The target was a bacterial Clan AA aspartic protease, possibly a single domain of it.

Target sequence: MQGIIDKNLVPKIQGVFVVGRKNWIPLDTVLDTGFNDEFCLPRKYFDECDLRFVGTDKYVLANGATVTEAIYLGTIVIDNTLLTALVSLTDDHKALIGTRLLDGKIATLDFKTYEVIVEE

Starting nanobody, numbered sequentially along the chain: DVQLVESGGGLVQPGGSLRLSCAYSGSFSSKFIIDWYRQAPGKERELVAGILYRGRGYADSTNYADSVKGRFTISRDSAKNTVYLQMNSLKPEDTAVYYCNADVIVDGIEYTYWGQGTQVTVSS

Modelled complex:
């Protein structure tokens, strides 16, 4: 997978979609090394997708608060390849690729050329 | 390939307990889902309970149908490659064939496997 570092110095991956009931939905997608799961989907797309509920997580935020988060199984498209992934939801408009999708790969963030490359 | 072998079904009195086992074998990756479904005669197959494994460093996540919450507990023993369904306070309406189902994700591809089922009968 490949992408760019945007004007706000945010690493983005290009060509990412979630599979909806009617079509592939293009996503503005951040490569987020601080997100330790697979994929995070903007909640506004939830009703357009047939996401399968598969469980919940509980975790503690840095401020000590406990959060319960629903986990879904869905299909995303990366590099024109369909991937079944674990999906959580966000109220933000950007999707996240987390470190669980980077495991076993080399991610290069080039802040000189503003390129993002993920390779074997 | 994944193989699923269910055991532990039988006849039990109302209010009794039973533990079903689903032994799974084969290669699996950093994530899989094992569910128990049940089907009573003339009814649709329904989800009873599920357990999600998504790799080291995460606790298993579970879910339950409303009709079994507080009475049934799903658990996993990784050393034995077995998922258990502990069924307590059994009722006649729990009578069904119980099926183990696995969804295994390998390199982003989902593979689905079913066991052959085990009969649970709750009767006086």
């Amino acid at each position: 997978m490949q992408g760019i570092i945007d004007k706000n110095l945010v690493p983005k991956i290009q060509g990412v979609f979630v599979v909806g009931r009617k079509n592939w939905i293009p996503l503005d997608t951040v490569l987020d090394t601080g997100f330790n799961d697979e994929f995070c989907l903007p909640r506004k797309y939830f009703d357009e997708c047939d996401l399968r509920f598969v469980g919940t997580d509980k975790y503690v935020l840095a401020n000590g608060a406990t959060v319960t988060e629903a986990i879904y199984l869905g299909t995303i498209v990366i590099d024109n390849t369909l991937l079944t992934a674990l999906v959580s939801l966000t109220d933000d408009h950007k999707a996240l690729i987390g470190t669980r999708l980077l495991d076993g790969k080399i991610a290069t963030l080039d802040f000189k050329t503003y390129e993002v490359i993920v390779e074997e | 390939d994944v193989q699923l072998v269910e055991s532990g079904g039988g006849l039990v009195q109302p209010g009794g307990s039973l533990r079903l086992s689903c032994a799974y074998s084969g290669s699996f990756s950093s994530k899989f889902i094992i569910d128990w479904y049940r089907q009573a005669p003339g009814k649709e197959r329904e989800l009873v309970a599920g357990i999600l494994y998504r790799g080291r460093g995460y606790a298993d996540s579970t879910n339950y149908a409303d009709s079994v919450k507080g009475r049934f507990t799903i658990s996993r023993d990784s050393a034995k490659n077995t998922v258990y369904l502990q069924m307590n306070s059994l009722k006649p309406e729990d009578t069904a064939v119980y099926y183990c189902n696995a969804d295994v994700i390998v390199d982003g591809i989902e593979y689905t496997y079913w066991g052959q089922g085990t009969q649970v009968t709750v009767s006086s």

All structures and changes in binding described here were computed from modelled interfaces, not measured.

## Variant 1: I33W

I33W, in the binder's CDR1, was predicted to destabilize the complex severely. The isoleucine had rested against target V54, on a strand, whereas the tryptophan variant could not be placed reliably. The indole was probably too bulky for this spot.

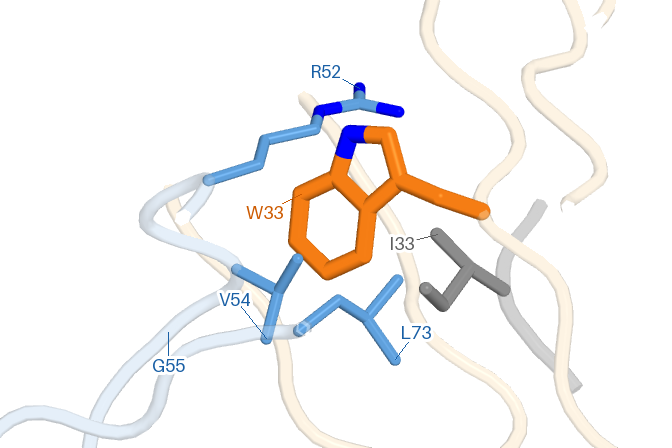
I33W near target R52, V54 and L73, with the old side chain gray, the new one orange and target residues blue. Only one of the repeated predictions is pictured each time, with dashes for its possible hydrogen bonds; the discussion ignores those that don't recur across predictions.

## Variant 2: I33E, L52F, R54Q, N101Q

Together, I33E, L52F, R54Q and N101Q came out far behind the starting design in the prediction. Binder I33 had covered target V54, and binder L52 had covered I71 and L86. Binder R54 had formed salt bridges with target D37 and D57, while N101 only grazed the target. No dependable binding mode emerged. Placing charge against a hydrophobic residue or removing it from an acidic patch could each be costly, but the mutations could not be judged separately.

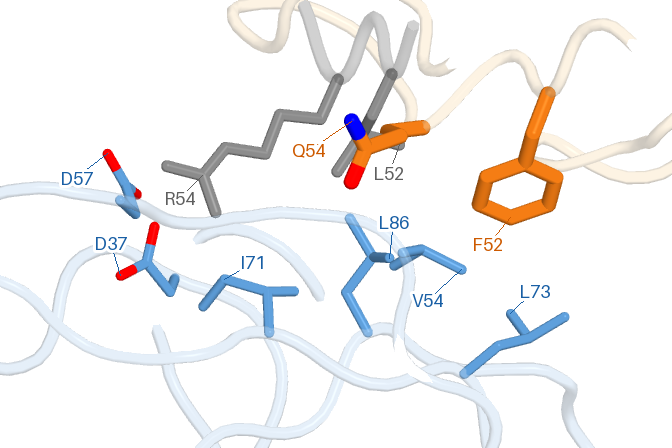
R54Q and L52F near target D37, D57, I71 and L86.

## Variant 3: N101L

Predicted binding was essentially unchanged by N101L in CDR3. The asparagine had brushed target R52, and the leucine made no lasting contact, so there was apparently little to lose. The starting design remained the running best.

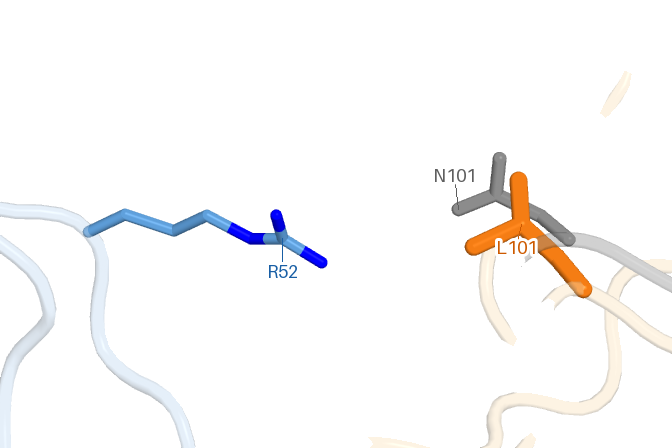
N101L beside target R52.

## Variant 4: I105T

The I105T variant was predicted to bind far more weakly. This CDR3 isoleucine had lain across target L73 and T84, and with threonine the model found no trustworthy arrangement. Threonine keeps the branching but is smaller and more polar, which suggested a need for nonpolar coverage here.

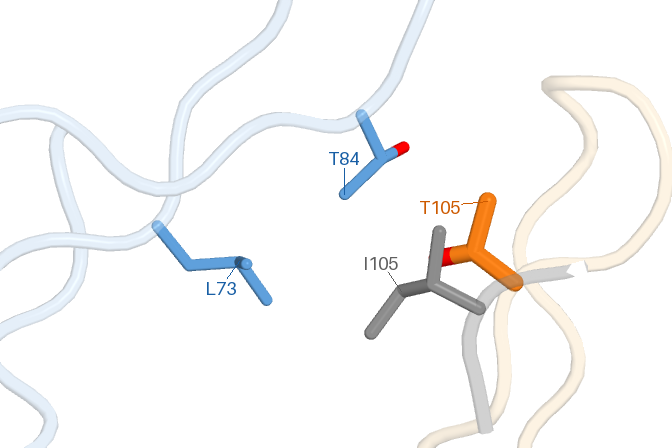
I105T near target L73 and T84, with the variant laid onto the earlier design's pose.

## Variant 5: L52G

L52G, in CDR2, fell far behind in the prediction. Glycine removed the side chain that had nestled against target I71 and L86, and the binder's position became uncertain. Lost hydrophobic contact was a likely cause, perhaps compounded by a looser backbone.

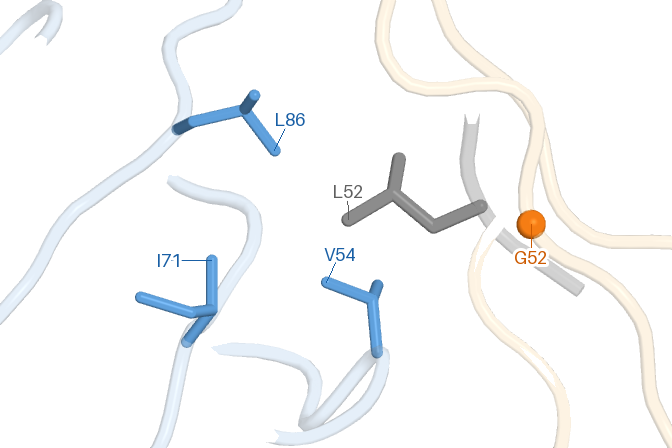
L52G near target V54, I71 and L86.

## Variant 6: G108Y

G108Y, in CDR3, was predicted to stabilize the complex and became the running best. The glycine had offered only a backbone hydrogen bond to the backbone of target T84. Tyrosine kept that bond, settled against target L83 and L101, and hydrogen-bonded to the backbone of R100. Its ring and hydroxyl seemed to suit a hydrophobic surface with a polar edge, linking a target strand to a helix.

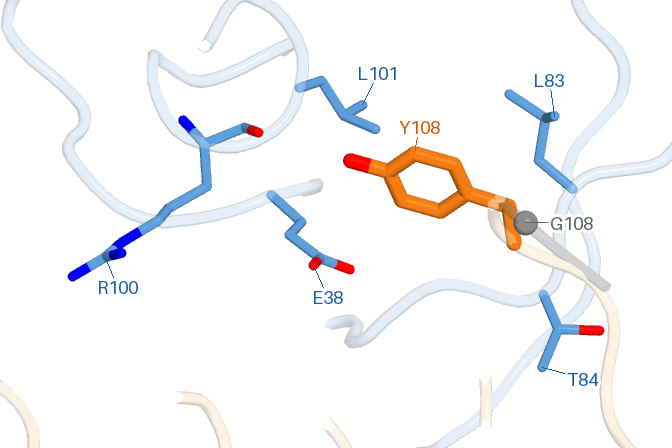
G108Y among target L83, T84, R100 and L101.

## Variant 7: R54N

With R54N, the binder was predicted to bind more weakly than the running best. The CDR2 arginine had paired with target D37 and D57 and leaned on L86. Asparagine made only a backbone hydrogen bond with target R100, and binder N63 lost its bond to the backbone of target V54. A short, neutral side chain evidently made a poor substitute beside the aspartates.

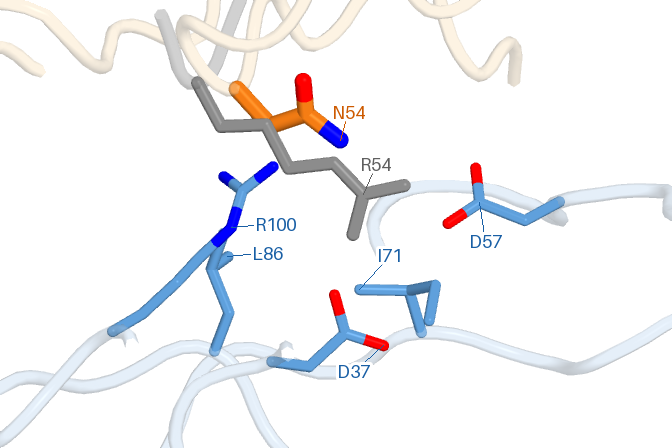
R54N near target D37, D57, L86 and R100.

## Variant 8: N101Y

N101Y came out ahead in the prediction and was carried forward alongside G108Y. Like the asparagine, the tyrosine only skimmed target R52. Meanwhile, binder R54 lost its salt bridge to target D37, and binder E110 its bridge to target R52. The contacts did not explain the gain.

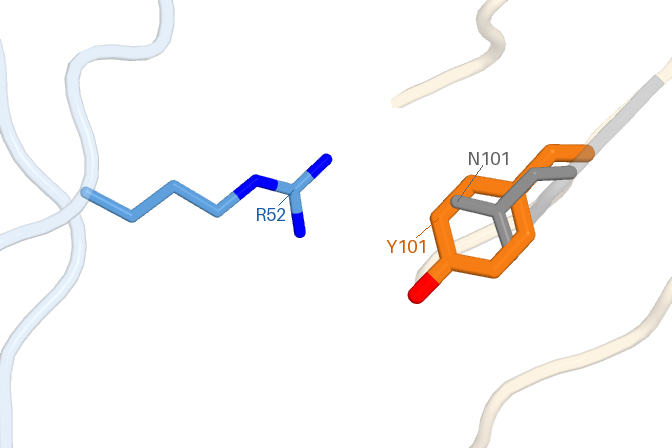
N101Y beside target R52.

## Variant 9: D35I, R54W, Y58F, Y108F

Combining D35I, R54W, Y58F and Y108F was predicted to destabilize the complex greatly. The mutations removed the charges that binder D35 and R54 had presented to target R52 and D57. They also deleted the hydroxyls of binder Y58, which had hydrogen-bonded to target N36, D37 and R100, and of Y108, which had bonded to the R100 backbone. The variant had no convincing placement. The combined loss of polar interactions was a plausible cause, though no single mutation could be blamed.

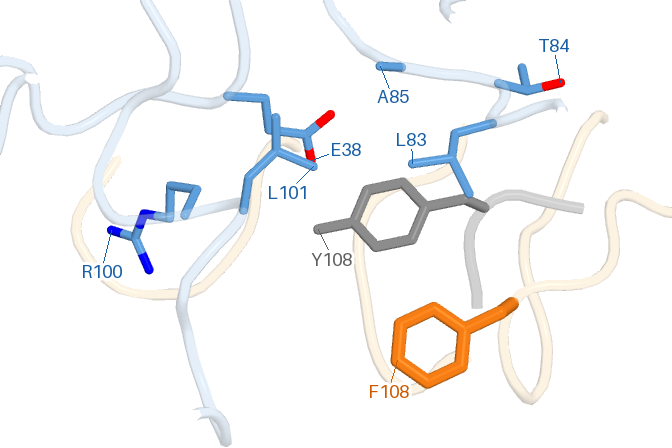
Y108F near target L83, T84, R100 and L101, with the variant laid onto the earlier design's pose.

## Variant 10: Y108I

Y108I trailed the running best by a wide margin in the prediction. The tyrosine had touched target L83, T84, A85 and L101 and bonded to R100. Isoleucine kept a backbone hydrogen bond to T84 but lay against target T75 and L82 instead. Contacts shifted elsewhere too: binder R54 regained target D37, but binder D35, L52 and Y58 lost interactions. Hydrophobicity alone seemed insufficient without tyrosine's shape and reach.

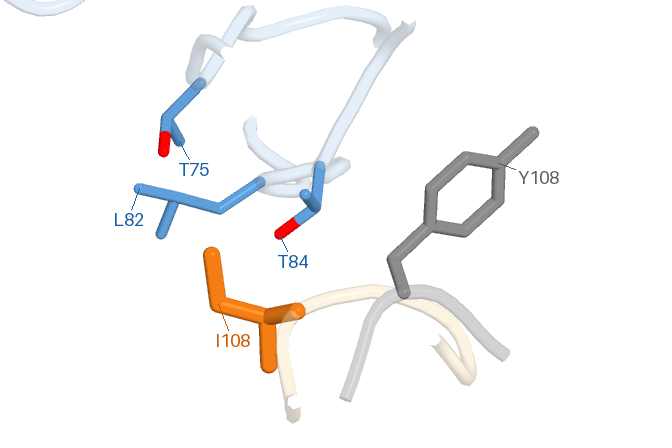
Y108I near target T75, L82 and T84, with the old binder laid onto the new pose.

## Variant 11: I105Q

Weaker binding was predicted for I105Q. The isoleucine had covered target L73, whereas glutamine rested on T84. Binder R54 picked up contacts with target D37 and R100, while binder Y58 lost its bond to D37. As with threonine, a polar side chain appeared to serve L73 poorly.

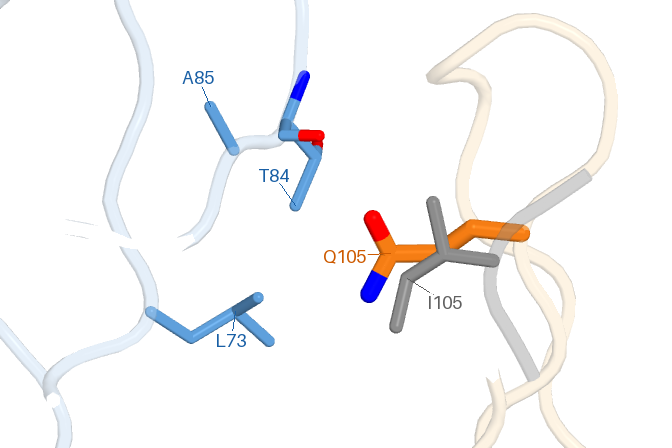
I105Q near target L73, T84 and A85.

## Variant 12: R56N, Y58F, D103Q, I105V

The variant carrying R56N, Y58F, D103Q and I105V was predicted to bind much more weakly. Binder F58 still touched target D37 and R100 but lacked the tyrosine's hydrogen bonds. Binder Q103 gave up the salt bridge to target R52, and V105 sat on target T84 instead of L73. A new backbone hydrogen bond from binder N56 to target R100 and a restored bridge from binder R54 to target D37 apparently could not compensate. The individual costs remained unresolved.

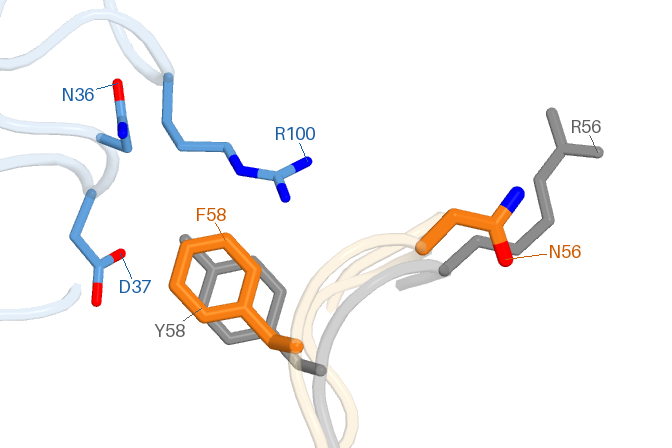
Y58F and R56N near target N36, D37 and R100.

## Variant 13: E110L

E110L, in CDR3, was predicted to stabilize the complex, giving a new running best. The glutamate, no longer paired with target R52, had simply rested on T84. Leucine kept that contact and reached target L73, although binder K31 slipped off target L86. Exchanging an unpaired charge for nonpolar surface probably suited this patch.

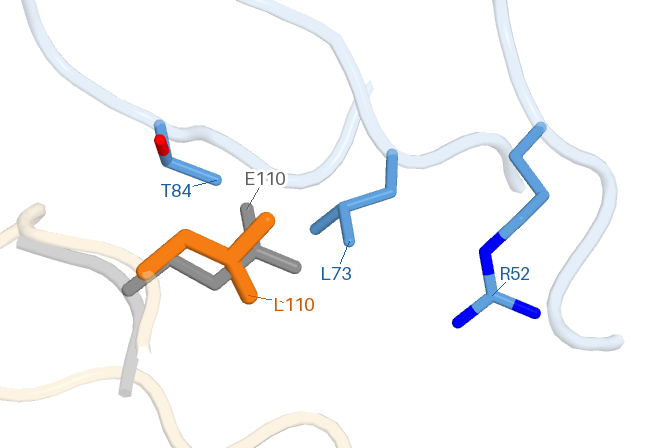
E110L near target R52, L73 and T84.

## Variant 14: I33V

I33V made no appreciable difference in the prediction and was not retained. Valine met target V54 just as isoleucine had, suggesting that a compact branched side chain was enough.

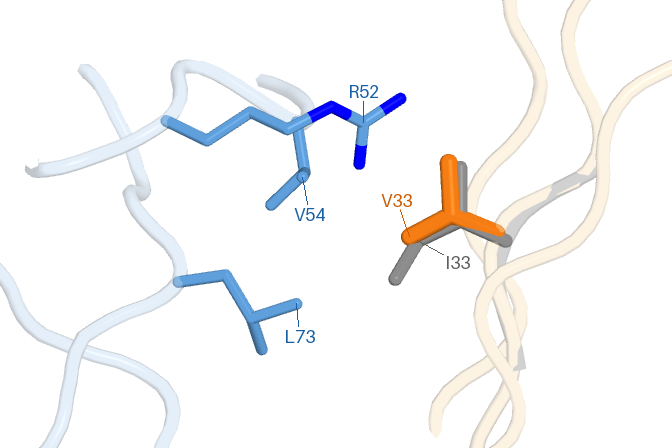
I33V near target R52, V54 and L73.

## Variant 15: S29G, F32Y, I33V, I34V

The CDR1 mutations S29G, F32Y, I33V and I34V together came out ahead of the running best in the prediction, and all were kept. Binder V33 stayed against target V54, and binder K31 regained target L86. Positions 29, 32 and 34 made no persistent target contact before or after. Since I33V alone had been neutral, the other mutations may have adjusted the loop's shape, but none could be credited individually.

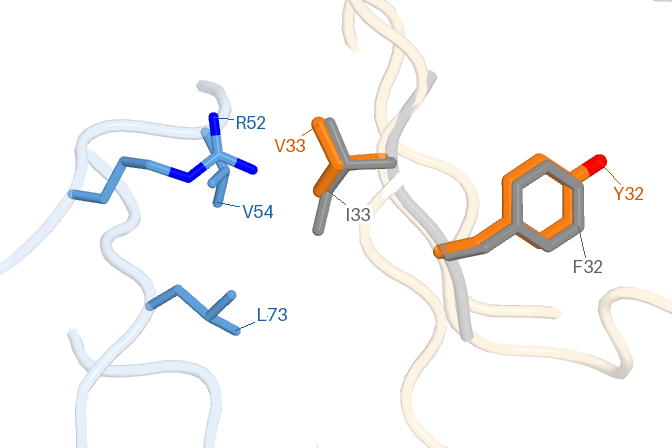
I33V and F32Y near target R52, V54 and L73.

## What the target asked of a binder

Variant 15 was the best design overall, carrying S29G, F32Y, I33V, I34V, N101Y, G108Y and E110L. It was predicted to bind far more tightly than the starting nanobody, with a confidently modelled interface.

Final sequence: DVQLVESGGGLVQPGGSLRLSCAYSGSFGSKYVVDWYRQAPGKERELVAGILYRGRGYADSTNYADSVKGRFTISRDSAKNTVYLQMNSLKPEDTAVYYCYADVIVDYILYTYWGQGTQVTVSS

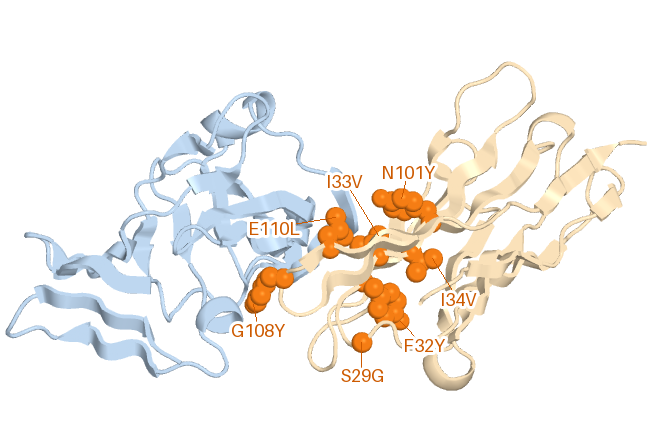
The final complex, with the target pale blue, the binder pale orange and side chains that differ from the start shown as orange spheres.

The predictions favored aliphatic side chains over the target's strands: isoleucine or valine at binder position 33 for target V54, leucine at 52 for I71, isoleucine at 105 for L73, and leucine at 110 beside T84. Tyrosine at binder position 108 best reached target L83, L101 and R100 while preserving the backbone bond to T84. Tyrosine was also preferred at binder position 101, for unclear reasons.

Around these contacts, the favored designs matched charges, with binder R54 facing target D57, K31 facing E38, and D35 and D103 facing R52. Binder Y58 hydrogen-bonded to target D37 and R100. Of these polar residues, only R54 was tested alone.

The predictions argued against tryptophan at binder position 33, glycine at 52, asparagine at 54, polar side chains at 105 and isoleucine at 108, and against removing several charged or hydrogen-bonding groups at once.